The target, the crossover junction endodeoxyribonuclease RuvC from Chloroflexota, offers a site where aliphatic side chains and tyrosine rings lie among charged groups and exposed backbone. A binder has to cover the nonpolar surface without stranding polar groups away from water.

Target sequence: MIGLGNKMRILGVDPGTKILGYCVIDQNNEALQCLTWGVVKGGPSKEVANRLGILYSGLHDIIEEWKPDVLAIEEPFVAPTRGAKSAVTVSQAQSIALLLAVQNEMSIYRYAPTNVKSTVANYGAGSKLQVQHSVRVLLGLGEEEMSEDASDAIAIALCHIYQTRYRQLVERN

Starting minibinder, 76 residues: SLEQAIINREMAKTLEIQVALQPKAKARQKIVDLAEPLLDHAREIHAEEPSPETAQVVRDLERIFEAIKETNRRLN

Predicted complex (target, then binder):
């Protein structure tokens, strides 16, 4: 395979049936460029199946437009906090991303929330507000409005990038 | 852990690229402000688990952080 071995396009996904966060990041050697970020909203339906259909269509369009090589996605975690997502519905939204990645021959990498936090959000207060600050600085983003779901998706993609760099460095030994 | 110190070094390399590309002085200062904790954390890792490898990561981070600050000063 003719590889542009120093180039990789990562789709980061923060799964949810009501709101799915996404980003697309180009890695060219050491340089990172966030090409796009946002959310796919599952819509107002109380039926999870209808929301999953909307998420599928939205994520399909993003993949067709940007043609990423890698899916980086966060593993489901049920937190005992207010607003915690159900593990079932988060797993259903994750399944949409996984299916699309397989259909588009993307490599799939999954990250625990604690690994994402320790890699990207560990500097500062450790809150989700600090996640947004760190990702803006790392990617040279301005003051554009950014939802927590989008910044979390960016953090997941960055976690993939830095964890992969670490693994490659230790494999040289 | 050594893993986190190595990851901190990789993040600092990203910041070194970003500071050189950033035209706004306030934004460059935010890059300096994020880079400093990466070095501080690696120093803590080395202090808790001393090794030639963590020592080398700290030295690399010290060099990268100085380069980030120098680029910021030069562009200001």
């Amino acid at each position: 395979m003719i590889g542009l071995g120093n180039k990789m396009r990562i789709l980061g996904v923060d799964p949810g049936t009501k709101i799915l966060g996404y980003c697309v990041i180009d890695q060219n050697n050491e340089a990172l460029q966030c090409l796009t970020w946002g959310v796919v909203k599952g819509g107002p339906s109380k039926e999870v199946a209808n929301r999953l259909g909307i998420l599928y269509s939205g994520l399909h369009d993003i993949i067709e437009e940007w043609k990423p090589d890698v899916l980086a996605i966060e593993e489901p975690f049920v937190a005992p906090t207010r607003g915690a997502k159900s593990a079932v519905t988060v797993s259903q939204a994750q399944s949409i991303a996984l299916l699309l990645a397989v259909q588009n021959e993307m490599s799939i990498y999954r990250y625990a929330p604690t690994n994402v936090k320790s890699t990207v959000a560990n500097y500062g207060a450790g809150s989700k507000l600090q996640v947004q600050h760190s990702v803006r600085v790392l990617l040279g983003l301005g003051e554009e409005e950014m939802s927590e779901d989008a910044s979390d998706a960016i953090a997941i993609a960055l976690c993939h990038i830095y964890q992969t760099r670490y693994r490659q460095l230790v494999e040289r030994n | 852990s050594l893993e986190q110190a190595i990851i901190n070094r990789e993040m600092a390399k990203t910041l070194e690229i970003q500071v050189a590309l950033q035209p706004k002085a306030k934004a460059r200062q935010k890059i300096v402000d994020l880079a400093e904790p990466l070095l501080d954390h690696a120093r803590e890792i080395h202090a808790e688990e001393p090794s030639p490898e963590t020592a080398q990561v700290v030295r690399d981070l010290e060099r990268i952080f100085e380069a980030i600050k120098e680029t910021n000063r030069r562009l200001n």

The binder meets the site with its first and second helices. All structures and outcomes here come from computation, and none was measured experimentally.

## Design 1: position 18

Mutating binder Gln18 to His makes predicted affinity far lower than in the starting design. The glutamine, in helix 1, hydrogen-bonds to the backbone of target Leu138 and packs against Leu138 and Leu139. A rigid imidazole may be unable to do both, although the mutant's placement is too uncertain to tell.

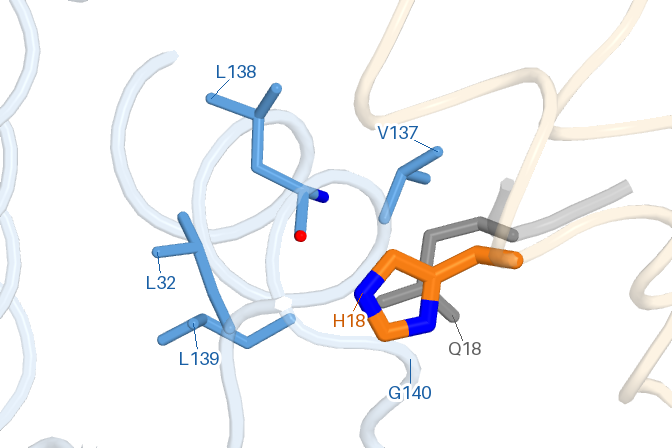
Binder Gln18 to His near target Leu138 and Leu139, with the old side chain gray, the new one orange and target residues blue. Only one of the repeated predictions is pictured each time, with dashes for its possible hydrogen bonds; some don't hold up in repeat predictions, and the text doesn't count them.

## Design 2: position 31

With Ile31 to His in helix 2, the modelled interaction gets much weaker. Isoleucine rests on target Val137, an aliphatic pairing that a polar ring probably imitates poorly. No reliable binding arrangement emerges to check this.

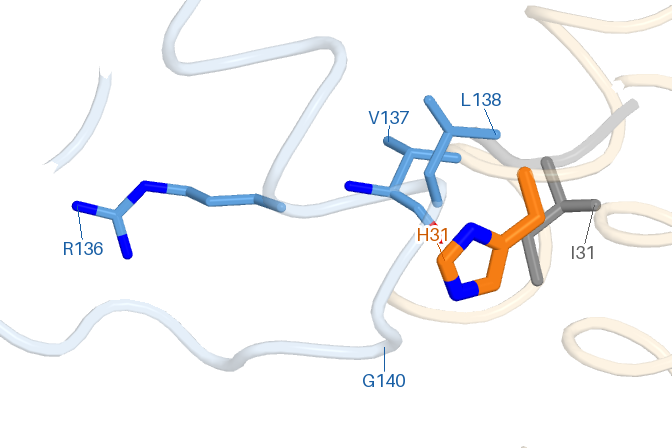
Ile31 to His, overlaid on the earlier design's pose, near target Val137 and Leu138.

## Design 3: positions 6 and 10

Ile6 to Asn and Glu10 to Asn together make predicted affinity fall steeply. Ile6 covers target Tyr166, while Glu10 lies against target Tyr162, Arg165 and Leu169 and forms a salt bridge with Arg165. Asparagines offer less nonpolar surface and no charge, but the complex is poorly defined and neither mutation can be singled out.

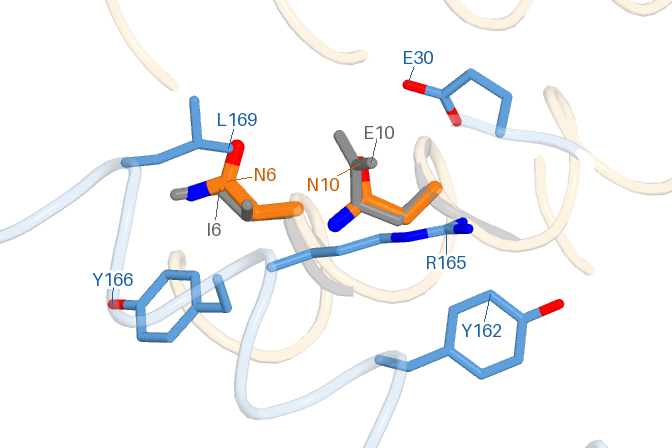
Ile6 to Asn and Glu10 to Asn near target Tyr162, Arg165 and Tyr166.

## Design 4: position 37

After Pro37 to Met, predicted affinity rises. Both residues pack against target Tyr123, but methionine is longer, more flexible and better suited to a helix, which may improve the fit. Binder Leu34 also reaches the ring, while binder Gln4 loses its hydrogen bond to it and Asn8 its packing. This design becomes the running best.

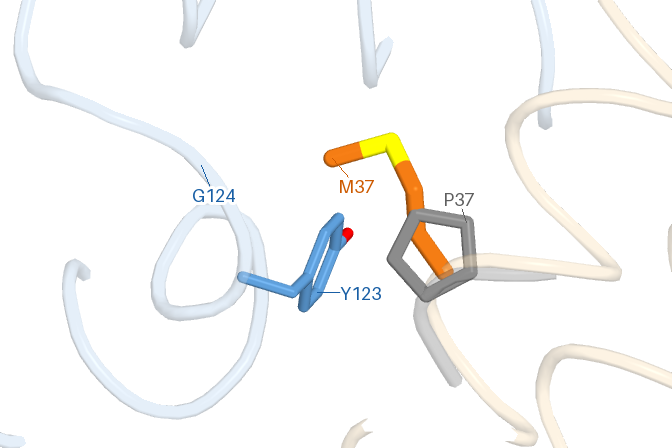
Pro37 to Met beside target Tyr123 and Gly124.

## Design 5: position 9

Arg9 to Tyr gives higher predicted affinity. The arginine only grazes target Leu169 and the tyrosine makes no lasting contact, so the benefit may be indirect. Binder Lys13 gains a salt bridge with target Glu30, while binder Glu10 leaves Leu169. Tyr9 joins Met37 in the running best.

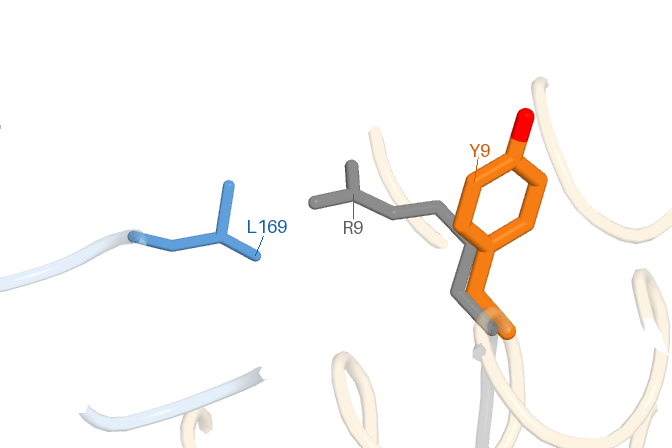
Arg9 to Tyr near target Leu169.

## Design 6: position 10

Predicted affinity is lower with Glu10 to Lys. Glutamate pairs with target Arg165, despite sitting near the like charge of target Glu30. Lysine gives up that pairing, packs on target Tyr162 and Leu169, and hydrogen-bonds to the Tyr162 backbone; binder Ile7 loses target Tyr166. A positive charge near Arg165 is plausibly unfavorable, and Glu10 stays.

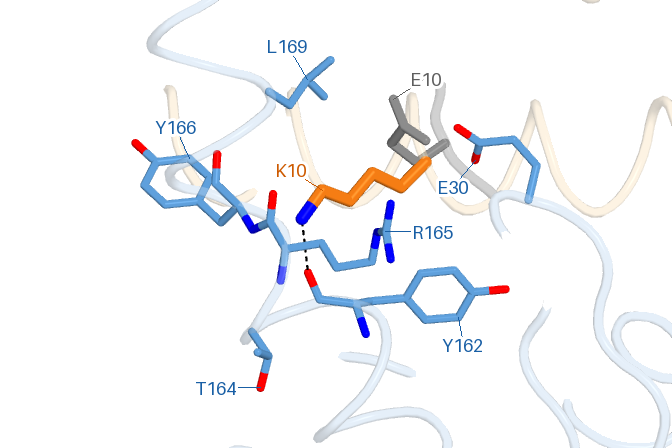
Glu10 to Lys among target Glu30, Tyr162, Arg165 and Leu169.

## Design 7: positions 11 and 14

Combining Met11 to Leu with Thr14 to Asn leaves the modelled interaction far weaker. Leucine retains methionine's packing on target Leu138 and Tyr162. Asparagine trades threonine's packing on Leu138 and hydrogen bond to Tyr162 for a bond to the Leu138 backbone. Binder Glu10 also loses target Arg165, and binder Leu15 loses target Val137. Either mutation could be responsible, and neither is kept.

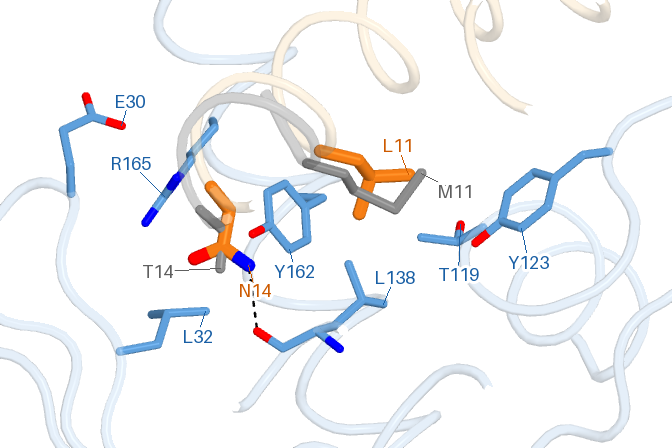
Met11 to Leu and Thr14 to Asn near target Leu138 and Tyr162.

## Design 8: position 3

Glu3 to Lys leaves predicted affinity about the same. Both side chains lie against target Tyr166, and lysine adds a hydrogen bond to target Gln163. Charge seems to matter little at this end of helix 1, and the running best keeps Glu3.

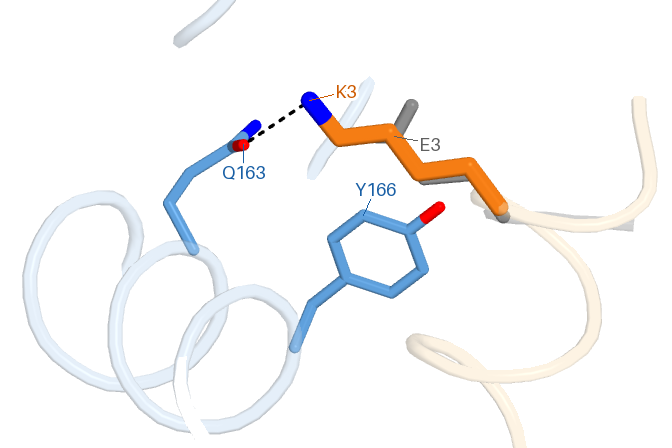
Glu3 to Lys beside target Gln163 and Tyr166.

## Design 9: position 18

Predicted affinity falls sharply with Gln18 to Glu. Glutamate has nearly the same shape but only brushes target Leu138, Leu139 and their neighbors, and binder Glu10 loses its salt bridge. A carboxylate cannot donate a hydrogen bond and is costly to bury. Taken with the histidine result, this suggests that the site needs a neutral donor with glutamine's reach.

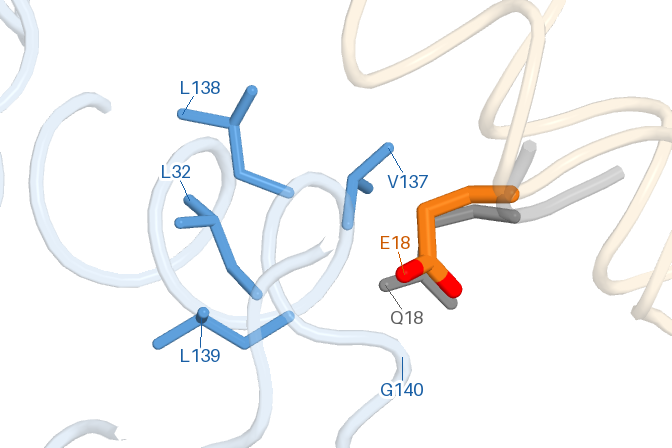
Gln18 to Glu near target Val137, Leu138 and Leu139.

## Design 10: position 13

With Lys13 to Arg, the modelled interaction is essentially unchanged. Arginine preserves the salt bridge to target Glu30 and adds packing against it. Either cation appears adequate, and Lys13 remains.

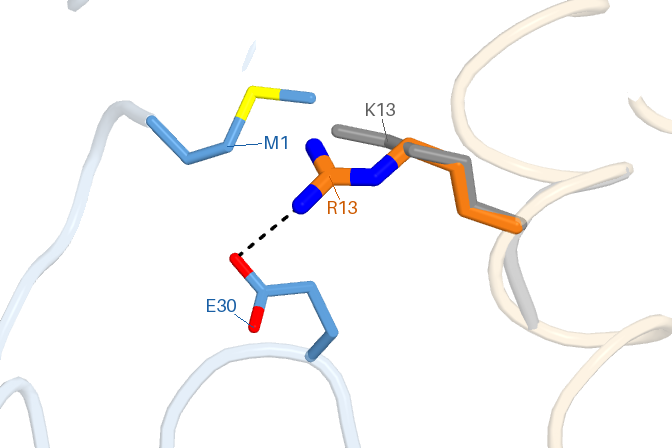
Lys13 to Arg near target Met1 and Glu30.

## Design 11: positions 30 and 41

Lys30 to Asp and His41 to Asn, both in helix 2, make the modelled interaction stronger. Aspartate still packs on target His133 but forfeits lysine's salt bridge with target Glu143. Asparagine settles against target Tyr123, whereas the histidine in the running best only skims target Asn122. That packing may help, but the effects cannot be separated. Both mutations are carried forward.

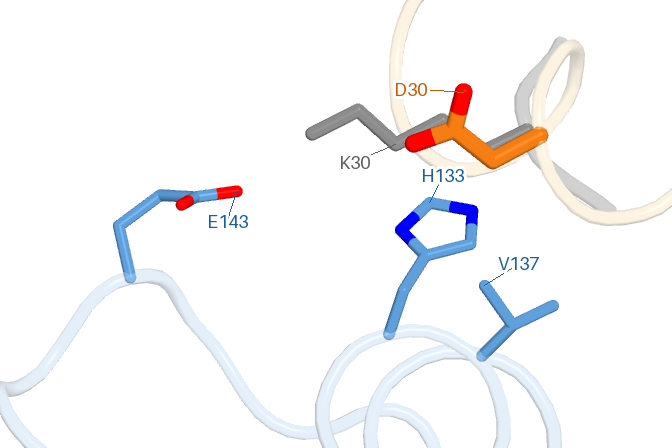
Lys30 to Asp near target His133, Val137 and Glu143.

## Design 12: position 6

Ile6 to Val has little effect on predicted affinity. The smaller branched side chain still covers target Tyr166, apparently well enough, and binder Ile7 gains contact with target Tyr162. The running best retains Ile6.

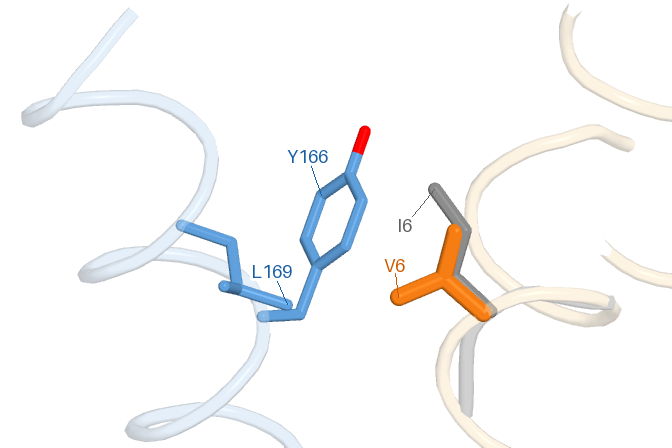
Ile6 to Val beside target Tyr166 and Leu169.

## Design 13: position 10

Predicted affinity holds roughly level with Glu10 to Tyr. The ring keeps the packing on target Tyr162 and Arg165, removing both the salt bridge and the like-charge approach to target Glu30. Binder Ile6 gains target Leu169, and binder Asn41 hydrogen-bonds to the backbone of target Tyr123. The salt bridge thus seems replaceable, though Glu10 is retained.

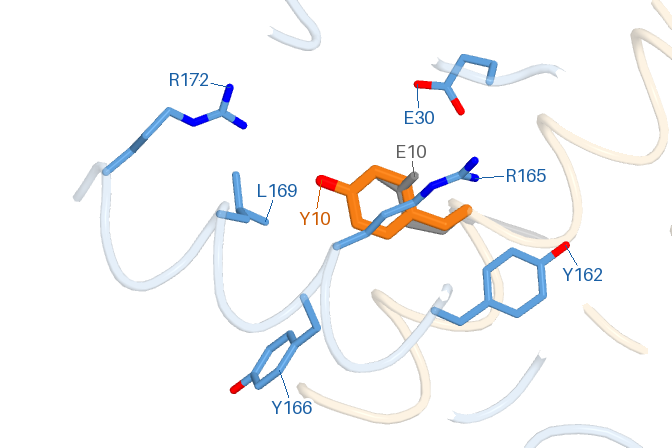
Glu10 to Tyr among target Glu30, Tyr162 and Arg165.

## Design 14: positions 37 and 41

Met37 to Ile with Asn41 to Lys yields similar predicted affinity. Methionine by now spans target Tyr123, Ser127 and Leu129, whereas isoleucine reaches only Tyr123. Lysine abandons asparagine's packing on that ring and just grazes target Gly124, and binder Glu44 loses its hydrogen bond to the backbone of target Ala125. The contacts do not explain why this costs so little. Neither mutation is adopted.

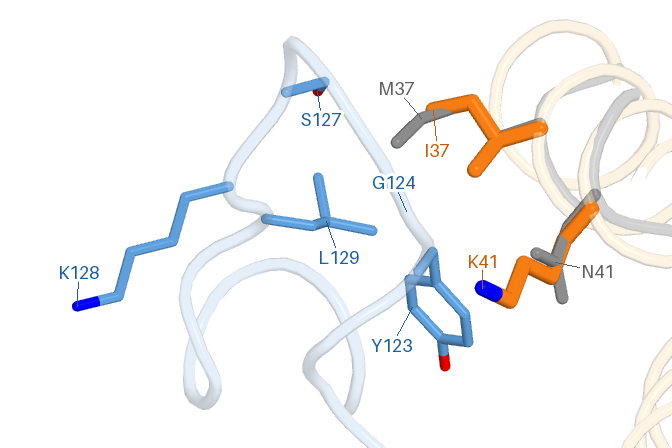
Met37 to Ile and Asn41 to Lys near target Tyr123, Ser127 and Leu129.

## Design 15: position 14

Thr14 to His makes predicted affinity much lower. Histidine still hydrogen-bonds to target Tyr162 but packs on target Leu32 instead of Leu138. Binder Gln18 loses its backbone hydrogen bond and binder Glu10 its salt bridge. As with asparagine, the Leu138 packing disappears, suggesting that threonine's compact, branched shape matters. Thr14 stays.

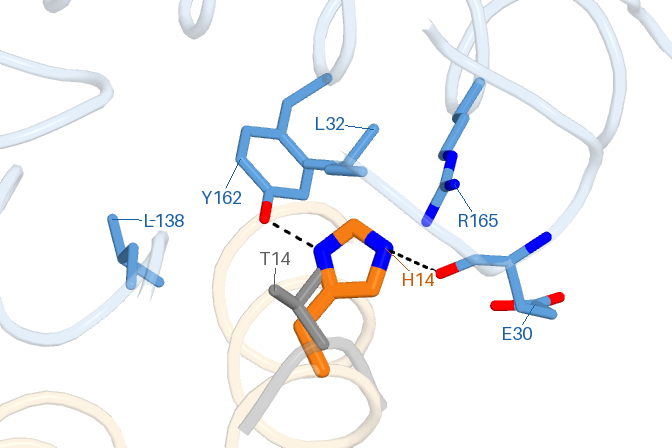
Thr14 to His among target Leu32, Leu138 and Tyr162.

## Design 16: position 17

Ile17 to Arg barely shifts predicted affinity. Isoleucine touches target Glu30 and Ala31, while arginine keeps only Ala31 and forms no salt bridge with the nearby acid. The position appears tolerant, and Ile17 is kept.

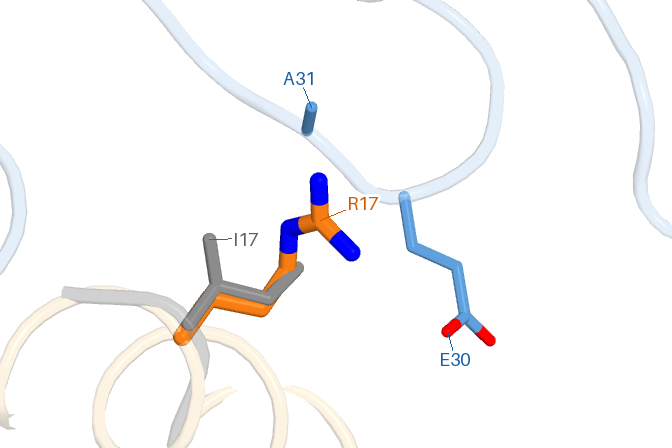
Ile17 to Arg beside target Glu30 and Ala31.

## Design 17: position 38

On mutating Leu38 to Asp, the modelled interaction gets much weaker. Leucine packs against target Tyr123, which the short, charged aspartate scarcely reaches. Binder Met37 also loses that ring, binder Leu34 loses target Leu138, and binder Glu44 loses its bond to target Ala125. Leu38 probably supports this whole stretch of the interface.

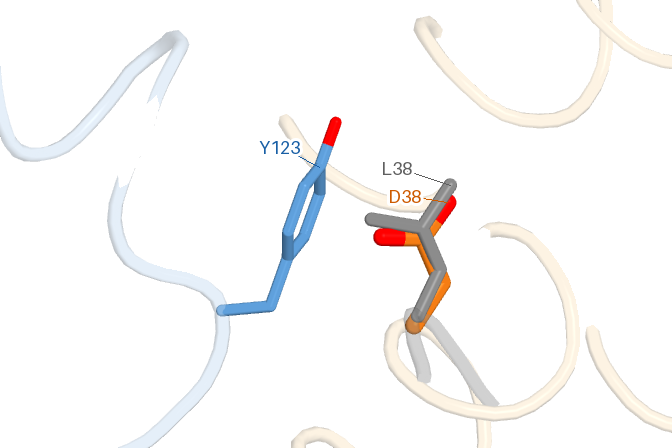
Leu38 to Asp beside target Tyr123.

## What the target wants

Design 11 is the overall best, carrying Arg9 to Tyr, Lys30 to Asp, Pro37 to Met and His41 to Asn. Its interface is confidently modelled, and its predicted affinity is far higher than at the start.

Final sequence: SLEQAIINYEMAKTLEIQVALQPKAKARQDIVDLAEMLLDNAREIHAEEPSPETAQVVRDLERIFEAIKETNRRLN

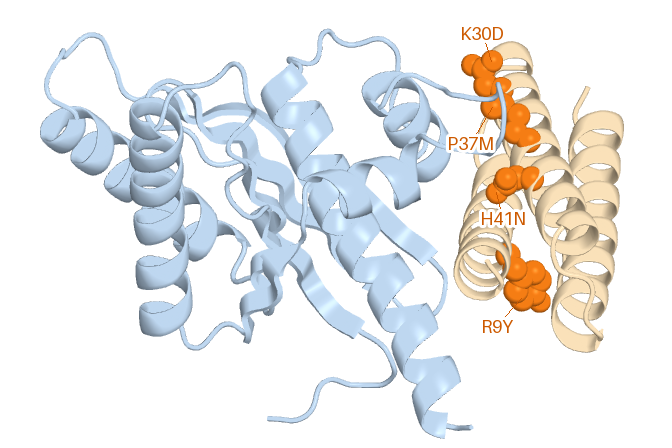
The final complex, with the target pale blue, the binder pale orange and side chains that differ from the start as orange spheres.

The predictions favor nonpolar cover for target Tyr123, Val137 and Leu138, supplied by binder Met11, Leu15, Ile31, Leu34, Met37 and Leu38. Methionine is preferred to proline at position 37, and Asp30 with Asn41 is favored as a pair. In helix 1, they favor compact Thr14, bridging target Leu138 and Tyr162, and the neutral amide of Gln18 at the Leu138 backbone.

The binder has more freedom elsewhere: Glu or Lys at position 3, Ile or Val at 6, Glu or Tyr at 10, Lys or Arg at 13, and Ile or Arg at 17. Tyr9 is favored without steady target contact. The predictions argue against lysine at 10, histidine at 14, 18 or 31, acids at 18 or 38, asparagines together at 6 and 10, and Leu11 combined with Asn14.